Designing a nanobody against a Vagococcus fluvialis protein

The target is a saccharopine dehydrogenase NADP-binding domain-containing protein from Vagococcus fluvialis, possibly just one domain of it. The site spans helices, strands and loops, with hydrophobic side chains bordered by charged ones.

Target sequence: MKNKLLIIGGHGAVGSIILKDLIRKGIPESKIVIAGRNKEKMAAFIKKEKLAIDYLTLDIHQPVDKEVLKDIRMILMCIDQVGTEFVSELINLKIDYVDIYS

Starting nanobody: QVQLVETGGGLVQAGGSLRLSCAASGNIDDIVLLGWFRQAPGKQRELVAAITYLDSIFYADSVKGRFTISRDNTKGSVYLQMNSLKPEDTAVYYCAAVVLGGGDFFEPYWGRGTQVTVSS

Structure prediction before any mutation:
């Protein structure tokens, strides 16, 4: 079931602001996942902010593992994706995509 | 359901200014993020500016200092003041909203776009 929002870079400067604003709107934390390359930084961020969200280790410079994204309805991109095939692969998976970084 | 209508595009000389407006209607209380995106021919659609329902604001580096996003909390409108325009700002500009849908958890909505052409 595709029912989750994935925030790539959700522990970073831009992504954390968006994440917190969405939680204040009333989005259940169980529907939010953050992603990045460094699991230790994401886990520390989640603990520091006392959040009940999941995280994924994901490198957008590598081919997309569709099983990792199976529950994702929409992606908010909060890191630089220029020079990758990531967005093209999302179209094939029918995942909605909004890029906040540029 | 949300509907977005852009106005304010046109032809302008380099160094000039334009103000884009986006009127949102429908279930506007469900909007969590509003933004302006642009697409030049042969390019990917890219962020120009975004604003959350709590007025957190984000700009693309290429427009920072030249463009200003704002919204009218009472009317569901979002605006883009574009100053010091350059030929590379030429694109179709789209208003977009991210909405918490009832049956769908998240839905993006897009306007039809408005052409901005900056001549040298």
């Amino acid at each position: 079931m595709k029912n989750k929002l994935l925030i790539i870079g959700g522990h970073g400067a831009v992504g954390s602001i968006i994440l917190k604003d969405l939680i204040r709107k009333g989005i259940p934390e169980s529907k939010i996942v953050i992603a990045g390359r460094n699991k230790e930084k994401m886990a520390a961020f989640i603990k520091k902010e006392k959040l009940a969200i999941d995280y994924l280790t994901l490198d957008i410079h590598q081919p997309v593992d569709k099983e990792v994204l199976k529950d994702i309805r929409m992606i908010l991109m909060c890191i630089d994706q220029v020079g990758t095939e990531f967005v093209s692969e999302l179209i094939n998976l029918k995942i909605d995509y909004v890029d906040i970084y540029s | 359901q949300v509907q977005l209508v852009e106005t304010g595009g046109g032809l302008v000389q380099a160094g000039g200014s334009l103000r884009l407006s986006c009127a949102a209607s429908g279930n506007i209380d469900d909007i969590v993020l509003l933004g302006w995106f642009r697409q030049a021919p042969g390019k990917q659609r890219e962020l120009v500016a975004a604003i959350t329902y709590l007025d957190s604001i984000f700009y693309a580096d290429s427009v920072k200092g030249r463009f200003t996003i704002s919204r009218d909390n009472t009317k569901g409108s979002v605006y883009l003041q574009m100053n010091s325009l350059k030929p590379e700002d030429t694109a179709v500009y789209y208003c977009a909203a991210v909405v918490l849908g009832g049956g769908d958890f998240f839905e993006p909505y897009w306007g039809r776009g408005t052409q901005v052409t900056v001549s040298s």

All structures and binding outcomes here are model outputs, not measurements. Numbering runs sequentially along each chain, without an antibody scheme. Substitutions are always in the binder, and each design is made from and compared with the incumbent, the best so far.

1. Is the F106N variant's predicted binding stronger or weaker? Result: Much weaker. In CDR3, binder F106 packs against target K4, L5, I27 and M74. With asparagine, the model cannot place the nanobody reliably. A small polar amide is probably a poor filler for this largely hydrophobic patch.

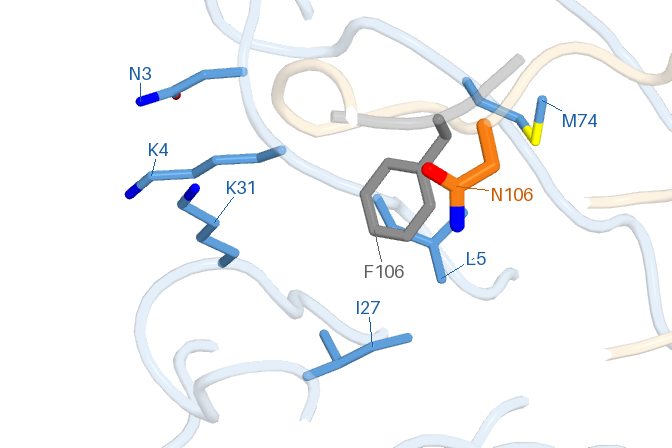
F106N laid onto the earlier design's pose near target L5, I27 and M74, with the old side chain gray, the new one orange and target residues blue. Dashes in these pictures mark polar contacts in a single prediction; the text goes by what most predictions agree on, which may be fewer bonds.

2. Would L33Y+F58L be expected to disrupt binding? Result: Yes, severely. Binder L33 in CDR1 only grazes target I100, while F58 in CDR2 rests on target V14, I17, I18 and I100. The variant has no dependable pose. Added bulk at 33 or reduced bulk at 58 could be responsible, and this design cannot separate them.

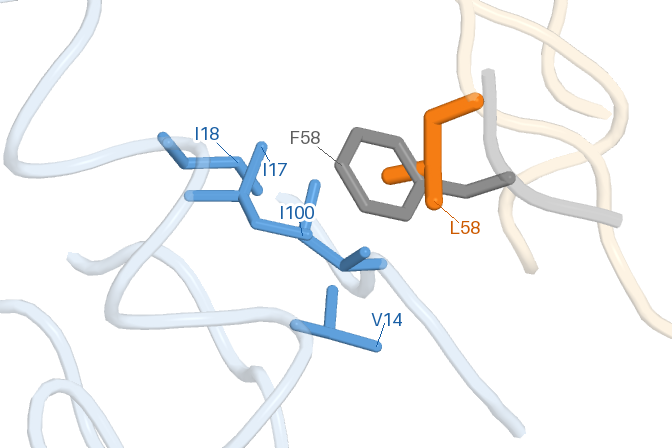
F58L with target V14, I17, I18 and I100.

3. Does Y53D leave predicted binding unchanged? Result: No, it falls sharply. Binder Y53 in CDR2 lies against target D21 and K25 and hydrogen-bonds to their backbone. With aspartate, no convincing pose emerges. The short acid likely gives up the ring's packing while bringing negative charge close to target D21.

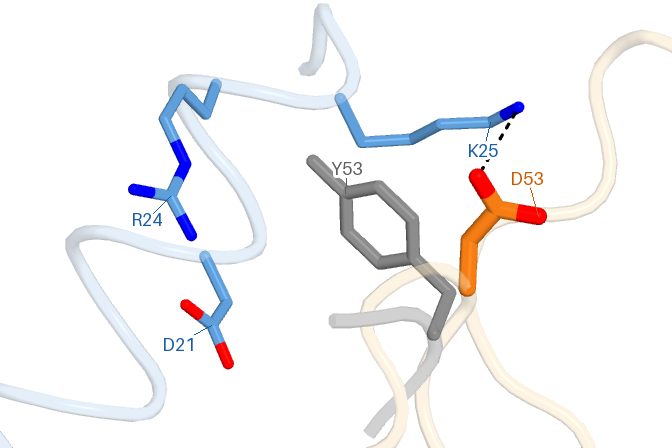
Y53D with target D21, R24 and K25.

4. Predicted gain, loss or no change from D55G+F58L? Result: Gain, and this becomes the incumbent. In CDR2, binder D55 has no lasting contact, whereas G55 brushes target D21. L58 keeps target V14, I17 and I18 but not I100. Binder D104 gains packing and a backbone hydrogen bond with target K31, while Y53 loses its hydrogen bonds and its packing on target D21. Removing an acid near D21 may help, though the pair alone cannot establish that.

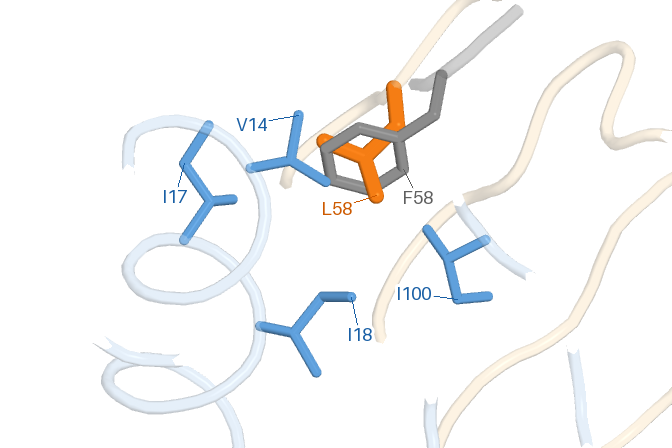
F58L with target V14, I17, I18 and I100.

5. What happens to modelled binding in the F106K variant? Result: It goes down. Binder F106 sits on target K4, L5 and M74, but lysine only skims target R73, M74 and D96. Neighbors adjust: binder F105 reaches target L5, G103 takes over the backbone hydrogen bond to target K31, and D104 forms a salt bridge with that lysine. These changes apparently cannot replace the ring's nonpolar packing.

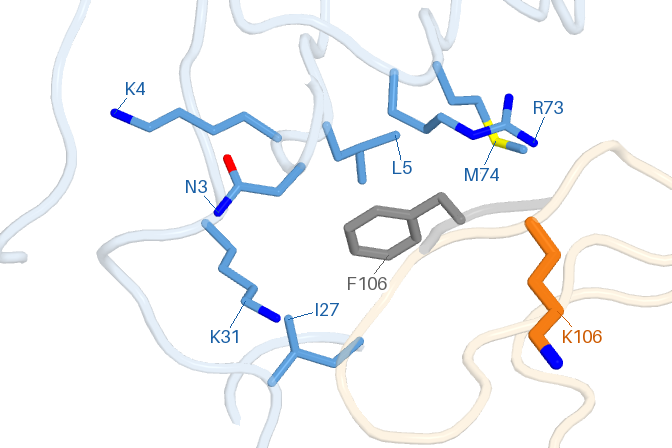
F106K with target L5, I27, R73 and M74.

6. What is the predicted binding consequence of F106Y? Result: Greatly reduced binding. The packing of binder F106 on target K4, L5 and M74 gives way to an uncertain pose. Tyrosine adds only a hydroxyl, so an aromatic ring is not enough. Together with asparagine and lysine, it suggests that this patch tolerates polar groups poorly.

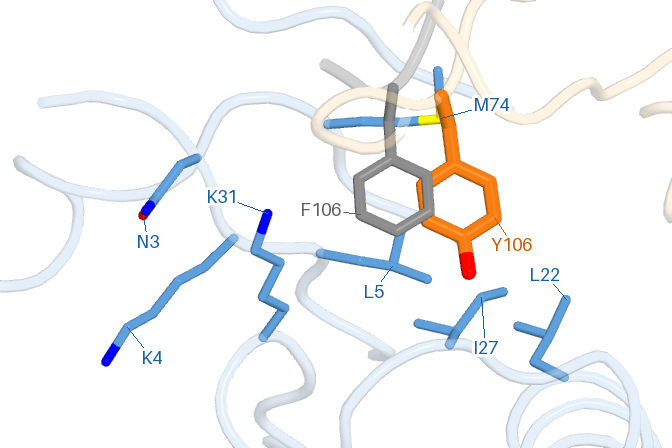
F106Y with target L5, L22, I27 and M74.

7. Is the L58F variant's computed binding stronger or weaker? Result: Neither; about equal, so the incumbent keeps L58. Both side chains cover target V14, I17 and I18, a helical surface that seems to accept either hydrophobic shape. Because this reversal leaves D55G on its own, it points to D55G as the source of the gain in design 4. It also makes L33Y the likelier cause of the loss in design 2.

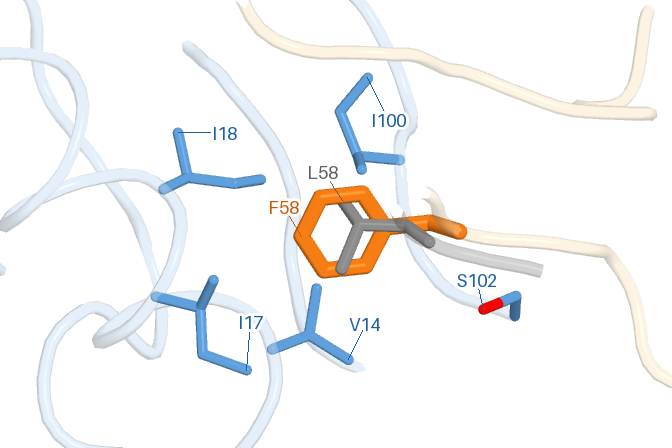
L58F with target V14, I17, I18 and I100.

8. Would D29W+L54Y be expected to disrupt binding? Result: Yes, badly. Binder D29 in CDR1 makes only glancing contact with target K25, and L54 in CDR2 packs against target D21 and R24. The model finds no trustworthy arrangement for the variant. Either new ring might crowd the helix, but neither can be singled out.

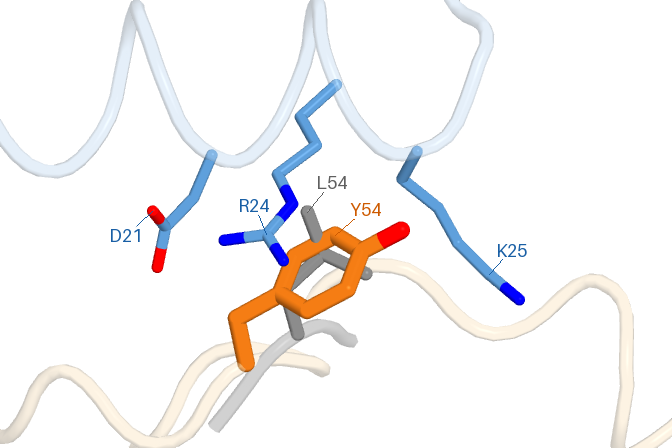
L54Y with target D21, R24 and K25.

9. Does F105L leave predicted binding unchanged? Result: No, it drops steeply. Binder F105 in CDR3 hardly meets target K2, whereas leucine packs against target N3. Binder F106 gains target I27, but D104 loses its backbone hydrogen bond to target K31. These contacts do little to explain so large a drop; the ring may help shape the loop.

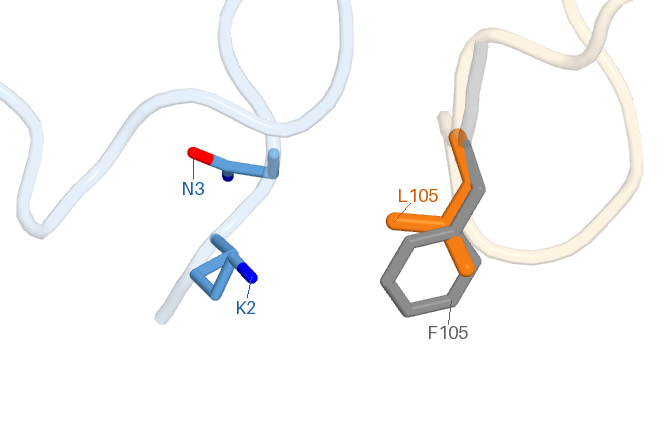
F105L with target K2 and N3.

10. Predicted gain, loss or no change from D29L+Y53D? Result: A large loss. Binder D29 grazes target K25 and Y53 packs against it, while the variant cannot be placed with confidence. Y53D alone was already very costly in design 3, so this says little about leucine at 29, except that it offers no rescue.

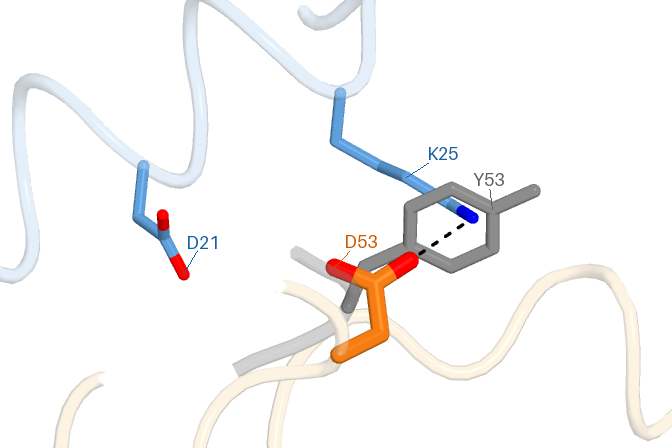
Y53D with target D21 and K25.

11. What happens to modelled binding in the G101D variant? Result: It rises greatly, giving a new incumbent. Neither glycine nor aspartate at this CDR3 position holds a steady contact with the target. Elsewhere, binder E107 gains a salt bridge with target R73, though it also nears the like-charged target D96, and binder D104 stops packing on target K31. The effect seems indirect: aspartate may restrict the loop's flexibility or suit the basic target residues in that region.

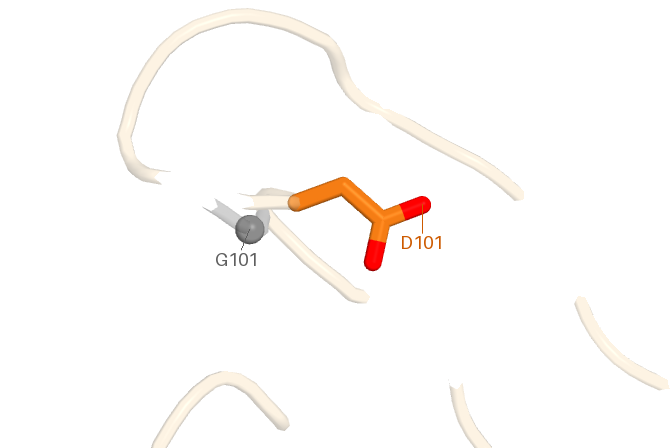
G101D, with no target residue close enough to be drawn.

12. What is the predicted binding consequence of G103E? Result: Much reduced binding. Binder G103 in CDR3 just brushes target K31, and E103 makes a backbone hydrogen bond to it. However, binder D104 loses its own backbone bond to that lysine, and F105 comes off target N3. The loop may need glycine's backbone freedom here, and extra negative charge evidently does not help everywhere.

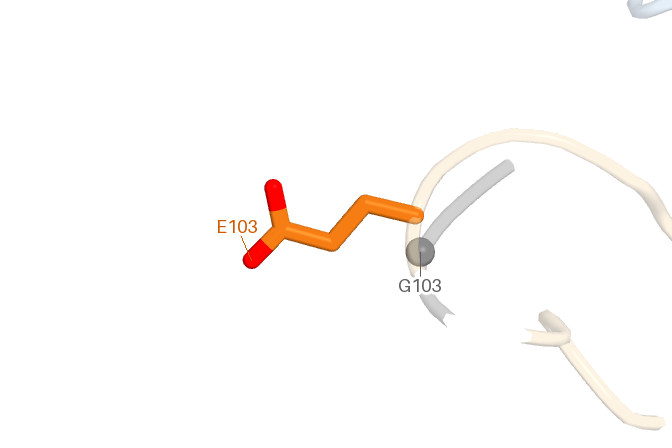
G103E, with no target residue close enough to be drawn.

13. Is the L54H variant's predicted binding stronger or weaker? Result: Far weaker. Binder L54 packs against target D21 and R24 and makes a backbone hydrogen bond to D21. Histidine leaves the pose unresolved. A flat, polar ring may fit here less well than branched leucine, which is also consistent with the loss in the design containing L54Y.

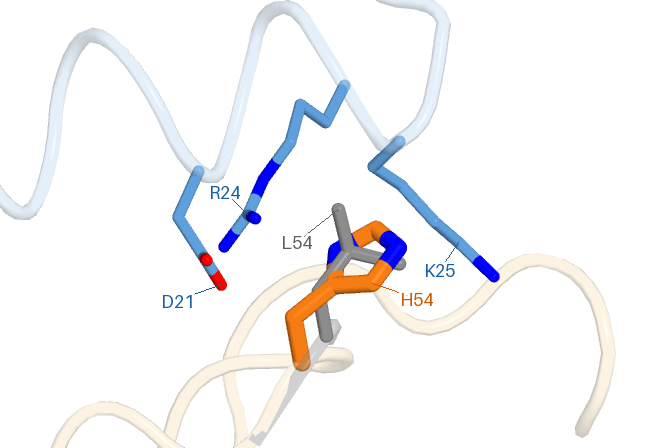
L54H with target D21, R24 and K25.

14. Would L100F be expected to disrupt binding? Result: No, it enhances binding, and the variant becomes the incumbent. In CDR3, binder L100 contacts target I27, while phenylalanine extends across target I27, P28 and K31. Binder D104 gains a salt bridge with target K31, F105 reaches target R73, and F106 trades target K4 for I27. Binder E107 also escapes its closeness to target D96. The broader ring probably covers more nonpolar surface and helps seat the loop.

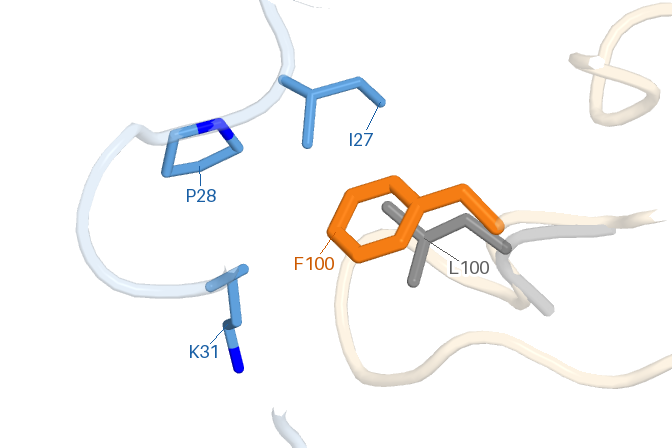
L100F with target I27, P28 and K31.

15. Does Y53E leave predicted binding unchanged? Result: No, it declines. Glutamate retains the packing of binder Y53 on target K25 and adds a salt bridge to it. But binder positions 53 and 54 lose their backbone hydrogen bonds to target D21, and V32 leaves target K25. New contacts from binder L54 to target K25 and from S56 to target D21 apparently fall short of compensating. As with aspartate, an acid seems ill suited beside D21.

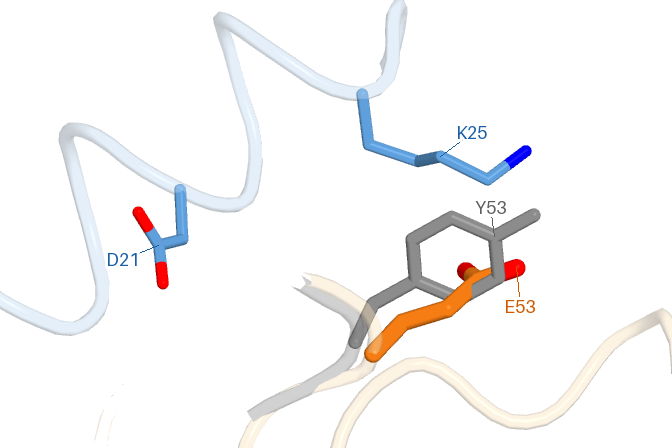
Y53E with target D21 and K25.

16. Predicted gain, loss or no change from P108T? Result: A heavy loss. Binder P108 in CDR3 packs on target M74 and D96, whereas threonine only skims these and target V98. Binder Q44 loses its hydrogen bond to target Q81, and Y53 and L54 lose theirs to target D21. Binder D29, S56 and F106 gain contacts with target K25, D21 and K4, respectively. Such scattered changes suggest that proline's rigid ring helps position the whole nanobody.

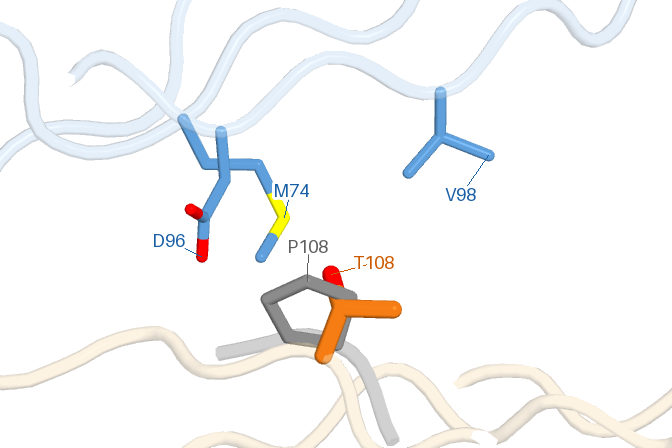
P108T with target M74, D96 and V98.

The best design overall is design 14, carrying D55G+F58L+L100F+G101D. Its predicted binding is far better than that of the starting nanobody, and its interface is modelled with confidence.

Final nanobody: QVQLVETGGGLVQAGGSLRLSCAASGNIDDIVLLGWFRQAPGKQRELVAAITYLGSILYADSVKGRFTISRDNTKGSVYLQMNSLKPEDTAVYYCAAVVFDGGDFFEPYWGRGTQVTVSS

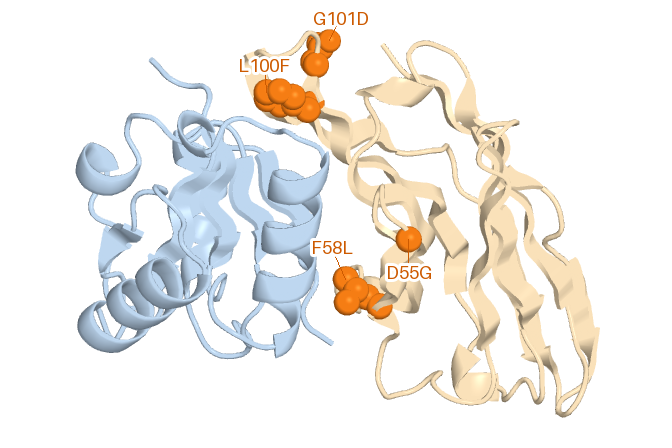
The final complex, with the target pale blue, the binder pale orange and side chains that differ from the start shown as orange spheres.

What does this target want from a binder? In CDR3, the predictions favor nonpolar rings: F106 on target L5, I27 and M74, F100 on target I27, P28 and K31, F105 beside target N3 and R73, and P108 on target M74 and D96. Binder D104 and E107 pair with target K31 and R73. Aspartate is preferred at binder 101 despite making no steady contact, and glycine at 103.

In CDR2, the predictions favor Y53 and L54 against the target helix at D21, R24 and K25, glycine over aspartate at 55, and either leucine or phenylalanine at 58 over target V14, I17 and I18. Binder V32, F37, Q44, L47, T52 and V98 complete the modelled interface but are untested.

The changes to avoid, on these predictions, are polar groups at binder 106, acids at 53, histidine at 54, glutamate at 103, leucine at 105, threonine at 108 and probably tyrosine at 33. A new salt bridge or hydrogen bond is no assurance of improvement when it displaces existing contacts.